# Nanobody changes against a YCII-related domain

A glutamate on a helix of the target, a YCII-related domain-containing protein from Actinomycetes, meets two loops of the starting nanobody at once. All structures and binding outcomes here come from a prediction model's assessment of the interface, not from experiments.

Target sequence: MLLLAAKKPFDSIEVGNLKFVICVIDTESGTGNAEEMAAINEFNDELRSKSQLVMAEGIQSPSKSILIDNRAGMGLFQDGPLHQLVEYVSGFWIVEIQSLQEAREIAAQASLACNRRVELRPLF

Starting nanobody: QVQLQESGGGLVQAGGSLRLSCAVSGITVSTASVYWYRQAPGKQRELVAIILKSGSLTYADSAKGRFTISRDNTKNTVYLQMDNLKPEDTAVYYCNARKRINVYWGQGTQVTVSS

Predicted complex (target, then binder):
């Protein structure tokens, strides 16, 4: 617990080393059309040209997930997601940006490119 | 103030050609990605062609081989050359520019193809 919560001292905060995940919020599958693909490819290329793209991946339907709980050797394997929700994460970007303000702008560009809502979450 | 103005539409006989223009003011066109859409009466708006700011091109299946999108940076204008026009190409044609988080639309130009 404490090792995961360790913080850098205030005077050692690194500039240009903020990481965020941008989660794609979806309610339906199978909507990747040529317009969206072109916009996403351009957005990704722009991130790469600035060394801002750490990774990006699509995530399959929650119906293909497996819930696993092996705390204390319980051995629980259960098909499907933890919760049955209308909205789910269908993909993500991990980006490295110098400020929260810029990250907000980049997330807005991501939302436009993929034509979906996104959730911007800071990483440690 | 960003403005997009389409022109070049009109009435043309089947098999004919038209060149649509999307004149852009308020931004430099080479810094934006420009999309052409069309919407026929009673139909949903559909993509026709894209020119990305990188210069990469994309065409809808209905446009491939007949339509050509291009950009003239000195005139700050994007064109859609439409050849071998068919009655089913009849629609209002719209240009759309995207720069960063901003999306801009023109008002559209009517294209009517008679048999």

Numbering is sequential, not an antibody scheme, and residues belong to the nanobody unless marked as the target's. The glutamate, target E42, is touched by L52 and hydrogen-bonded by S33 and the K53 backbone. Target E35 meets framework residues Y35, Y37 and L47, while CDR3 reaches target A108, Q109 and L112. Each candidate is compared with the parent sequence, the best design so far.

## T31S + S33A + R100K

Computed binding goes down with T31S + S33A + R100K. In CDR1, T31 has no stable contact, but alanine removes the S33 hydroxyl that can bond to target E42. In CDR3, lysine keeps a positive charge near target K50. The candidate has no reliable pose, so these explanations are inferences.

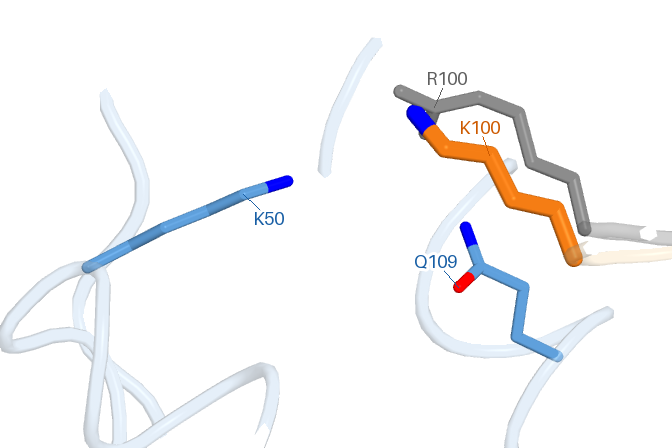
R100K near target K50 and Q109, with the old side chain gray, the new one orange and target residues blue. Each close-up shows one of several predicted models, with close polar atoms joined by dashes; the text follows the consensus of the predictions, so the two can differ.

## K53R + I101L

K53R + I101L is inferior by the score. K53 in CDR2 forms a salt bridge with target E46, and I101 in CDR3 rests against target A108 and Q109. Charge and hydrophobicity are preserved, suggesting that shape matters at one position or both, though the new contacts are uncertain.

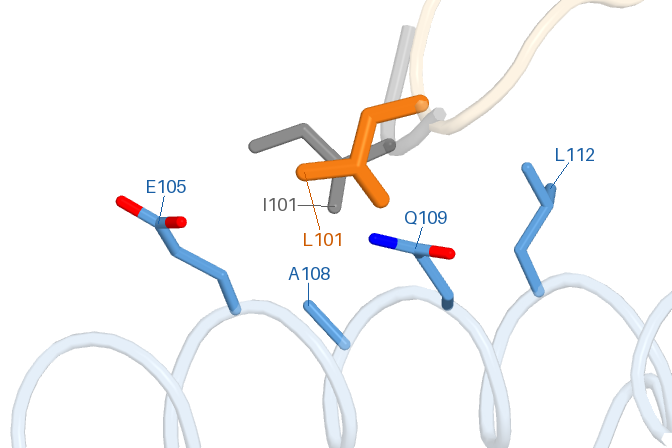
I101L beside target E105, A108, Q109 and L112.

## L52Q + T58V + R100Y

With L52Q + T58V + R100Y, computed binding goes up. In CDR2, Q52 still lies against target E42 and adds a hydrogen bond to the backbone of target A38, which leucine's side chain cannot make. V58 settles against that same alanine, which threonine only grazes.

Y100 removes the like-charge pairing with target K50, hydrogen-bonds to target E105 and lies against target E105 and Q109. I101 also gains contact with target E105. Any of the three changes could contribute, and all enter the parent sequence.

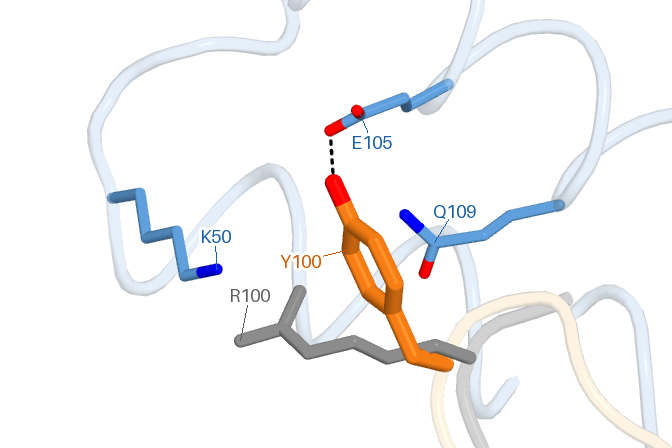
R100Y with target K50, E105 and Q109.

## R98V + Y100T

R98V + Y100T sends computed binding sharply down. In the parent sequence, CDR3's R98 pairs with target E35 and touches target L112. The short replacements probably cannot span the gaps that arginine and tyrosine cover, and the model finds no dependable placement.

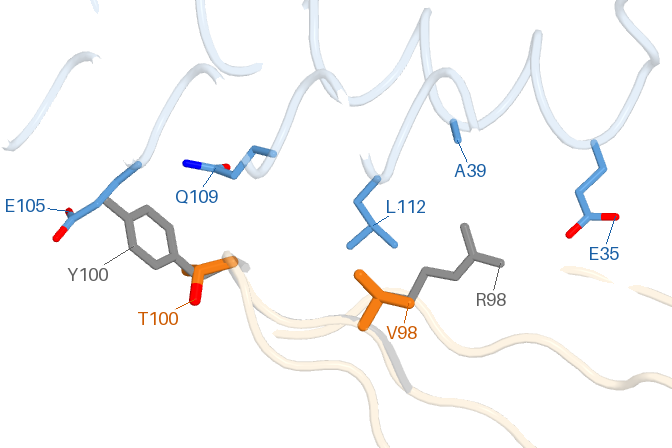
R98V + Y100T overlaid on the parent pose, with target E35, A39, E105, Q109 and L112.

## S33G + I50V

By the score, S33G + I50V is far inferior. Glycine removes the side chain that bonds to target E42, while valine shortens a CDR2 residue that only brushes target A38. The lost hydroxyl is a plausible cause, but the pose is uncertain and neither change is tested alone.

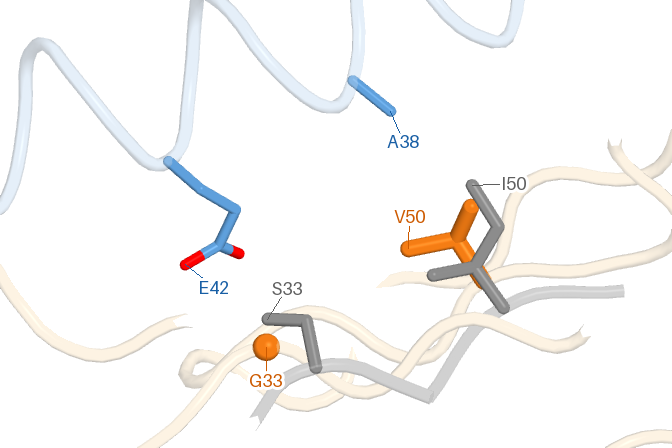
S33G + I50V near target A38 and E42.

## I50E + I101L + V103T

Computed binding drops steeply for I50E + I101L + V103T. Glutamate brings negative charge toward an already acidic helix, leucine reshapes the contact with target A108, and threonine puts a hydroxyl where V103 meets hydrophobic target L112. Each could hurt, and no trustworthy pose distinguishes them.

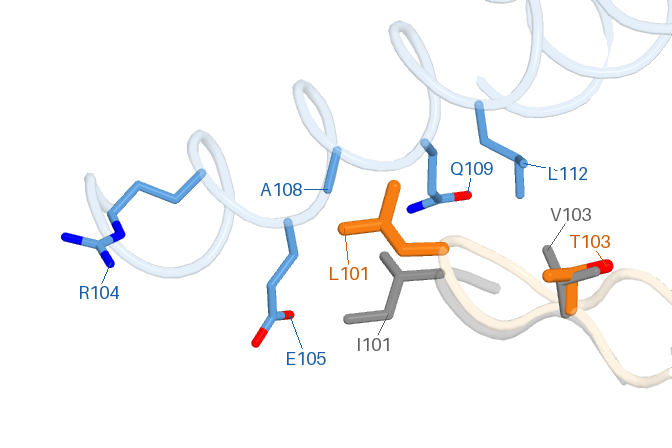
I101L + V103T overlaid on the parent pose, with target R104, E105, A108, Q109 and L112.

## S33G + I101Y

S33G + I101Y scores far below the parent sequence. The serine bond to target E42 is again given up, and a large ring replaces the isoleucine lying against target E105, A108 and Q109. Crowding is possible, although the new arrangement is unresolved.

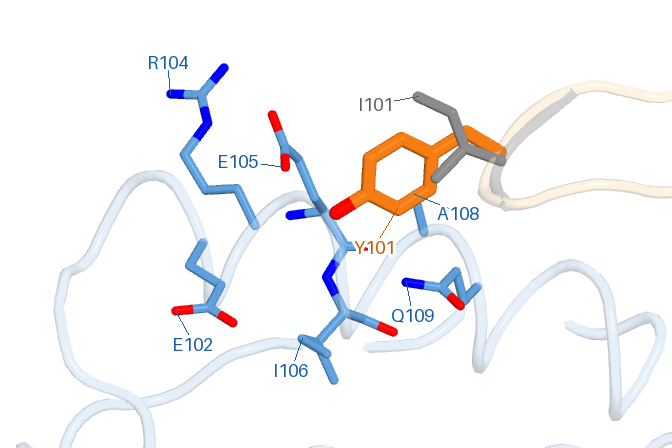
I101Y overlaid on the parent pose, among target E102, R104, E105, I106, A108 and Q109.

## V58A + Y100K + I101L

For V58A + Y100K + I101L, computed binding goes far down. Alanine offers target A38 less surface, and lysine lacks the Y100 ring, even if its charge might suit target E105. Every candidate containing I101L has lost ground and lacked a reliable pose, but always alongside other changes.

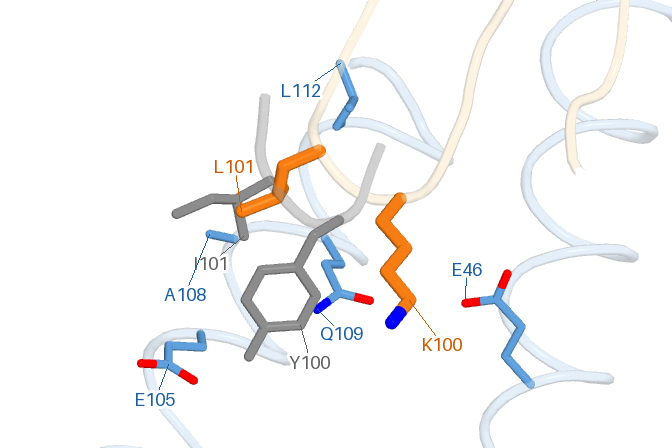
Y100K + I101L with target E46, E105, A108, Q109 and L112.

## S54N + R98Y

S54N + R98Y is markedly inferior by the score. S54 in CDR2 only skims target E42, whereas R98 reaches both target E35 and L112. Trading that flexible cation for a rigid, neutral ring seems the likelier problem, though no firm pose confirms it.

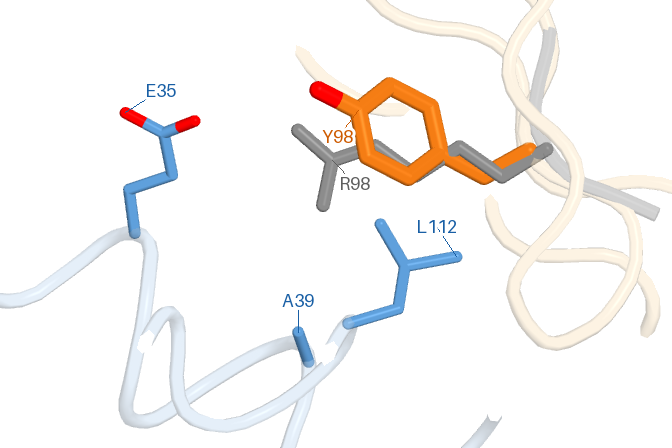
R98Y overlaid on the parent pose, near target E35, A39 and L112.

## Q52N + R98F

A large fall in computed binding follows Q52N + R98F. Asparagine keeps the amide but is one carbon shorter, so it may miss the backbone of target A38. Phenylalanine removes the positive charge near target E35. The resulting contacts cannot be assigned.

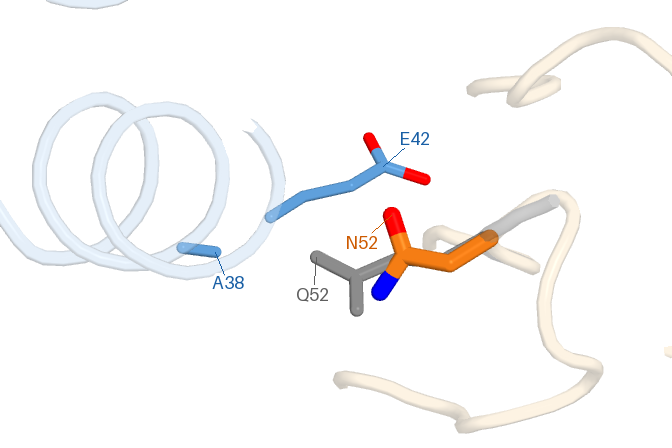
Q52N overlaid on the parent pose, beside target A38 and E42.

## R98K + I101M

R98K + I101M is superior by the score. K98 preserves the salt bridge to target E35 and the contact with target L112. M101 stays against target E105 and A108 but leaves target Q109, while K53 gains packing against target E42. Flexible, unbranched methionine may fit the helix more easily, although its effect is not isolated. Both changes carry forward.

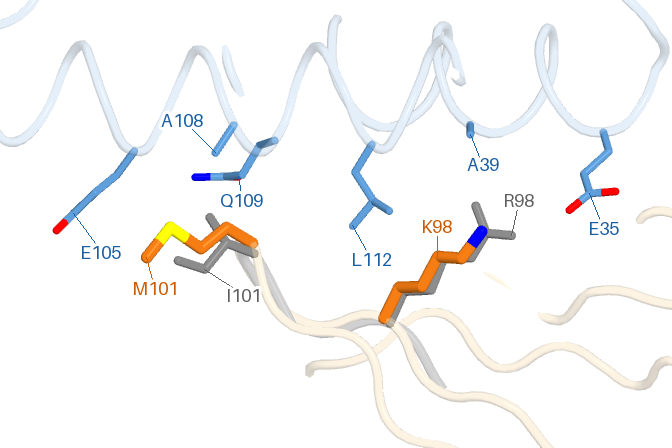
R98K + I101M with target E35, A39, E105, A108, Q109 and L112.

## K98P + Y100F

Computed binding goes down heavily with K98P + Y100F. Proline removes the charge facing target E35 and constrains the CDR3 backbone. Phenylalanine keeps the ring but lacks the hydroxyl for bonding to target E105. Either could explain why the model cannot place this candidate securely.

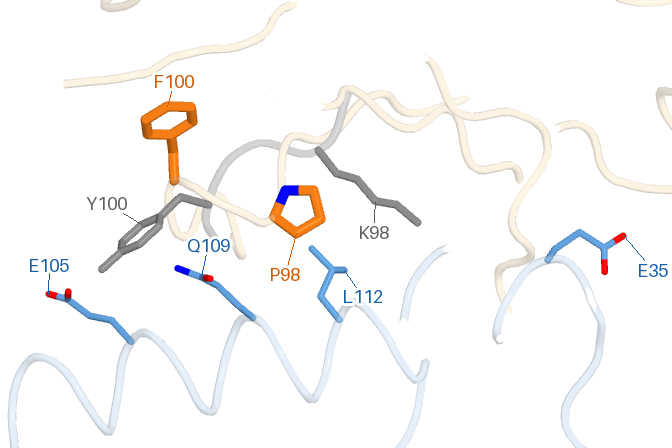
K98P + Y100F near target E35, E105, Q109 and L112.

## Y100A + N102T

Y100A + N102T proves far inferior by the score. Alanine strips away the ring that meets target E105 and Q109, whereas neighboring N102 has only a glancing contact with target L112. Losing tyrosine probably matters more, though the pose is unreliable.

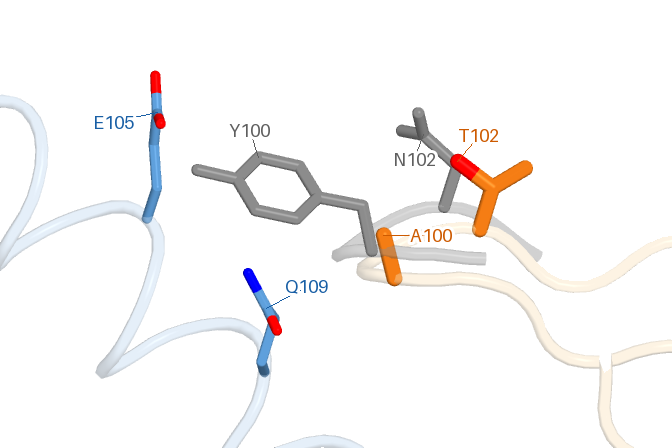
Y100A + N102T beside target E105 and Q109.

## S54K + S56N

Computed binding goes up with S54K + S56N, and both CDR2 changes join the parent sequence. Like serine, K54 only grazes target E42, and position 56 has no stable contact before or after. K98 even loses its salt bridge to target E35. The contacts do not explain the gain, though added positive charge near an acidic surface may help.

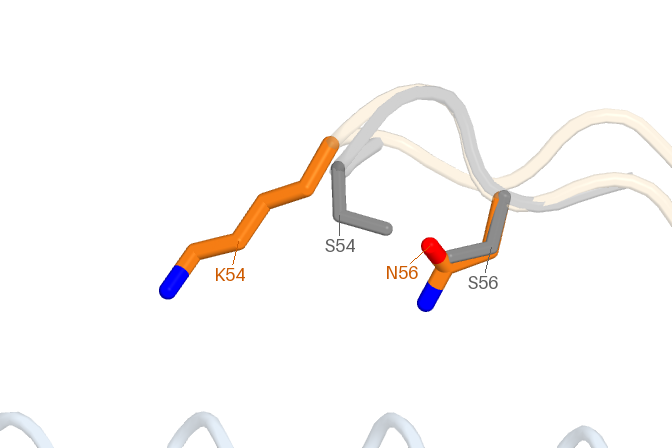
S54K + S56N, with no target residue close enough to draw.

## Q52T + Y100N

Q52T + Y100N takes computed binding far down. Both replacements are polar but shorter, so they may fall short of the backbone of target A38 and of target E105, respectively. No convincing pose emerges.

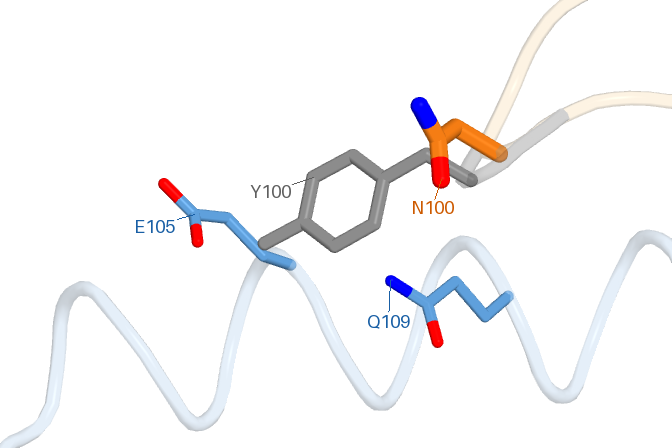
Y100N near target E105 and Q109.

## S33N + Y100N + V103F

The score rates S33N + Y100N + V103F as greatly inferior. Larger side chains replace the small ones meeting target E42 and L112, and the ring against target E105 and Q109 disappears. Crowding and lost packing are both plausible, but the placement is uncertain.

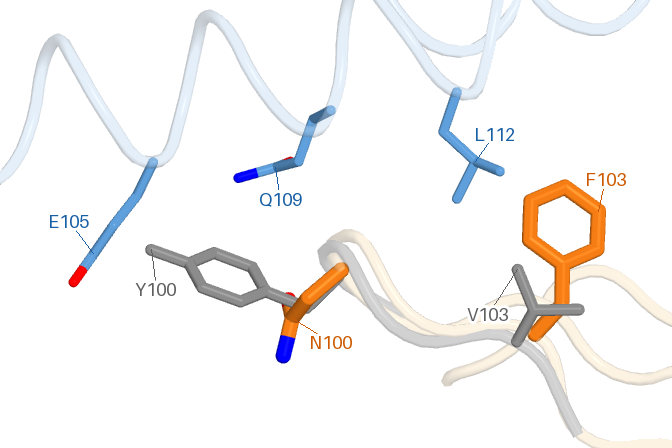
Y100N + V103F overlaid on the parent pose, with target E105, Q109 and L112.

## S33N + Y100F

With S33N + Y100F, computed binding goes down sharply. Both changes remove hydroxyls from residues that hydrogen-bond to target glutamates, E42 and E105. Keeping the ring is not enough here to retain a credible pose, which suggests that at least one hydroxyl matters.

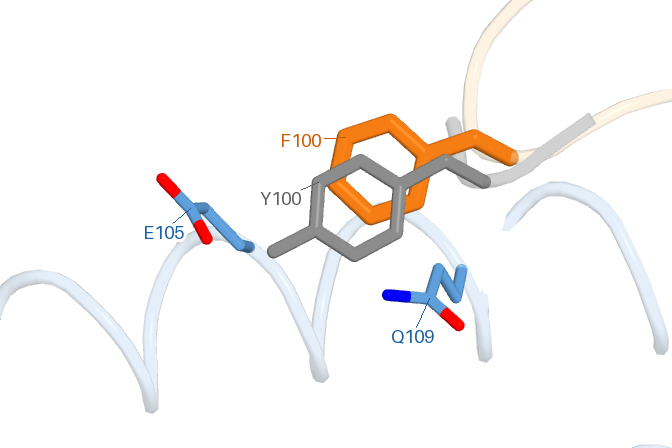
Y100F beside target E105 and Q109.

## The resulting design

The best design carries L52Q + S54K + S56N + T58V + R98K + R100Y + I101M. It is far superior to the start by the score, and its interface is predicted with moderate confidence.

Final nanobody: QVQLQESGGGLVQAGGSLRLSCAVSGITVSTASVYWYRQAPGKQRELVAIIQKKGNLVYADSAKGRFTISRDNTKNTVYLQMDNLKPEDTAVYYCNAKKYMNVYWGQGTQVTVSS

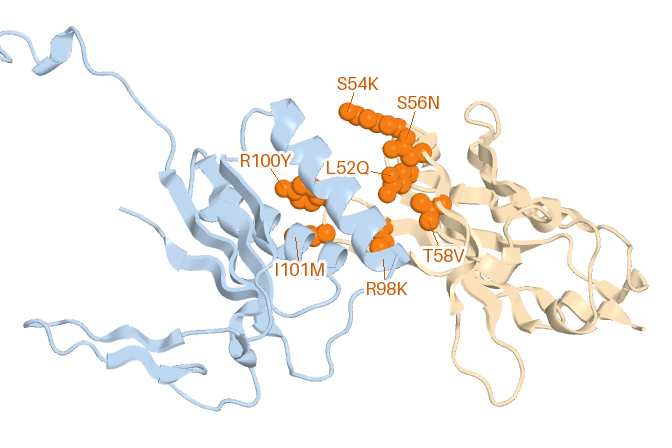
The final complex, with the target pale blue, the nanobody pale orange and side chains that differ from the start as orange spheres.

## What the target wants

The predictions favor hydrogen-bond donors facing the target's glutamates: Y37 at target E35, a small S33 at target E42, and Y100, with both ring and hydroxyl, at target E105. Y35, L47 and I50 also surround target E35. Q52 has the length to reach the backbone of target A38, and K53 supplies a countercharge to target E46.

On the other helix, the favored side chains are nonpolar M101 against target E105 and A108, and compact V103 against target L112. Position 98 also touches that leucine and fares best as a long, flexible cation, although its salt bridge is not retained in the final model.

The predictions disfavor candidates that replace S33 or Y100, shorten Q52, put valine, proline or an aromatic at 98, use leucine or tyrosine at 101, or add an acid at 50. Because changes always come in combinations, each single-position preference remains an inference.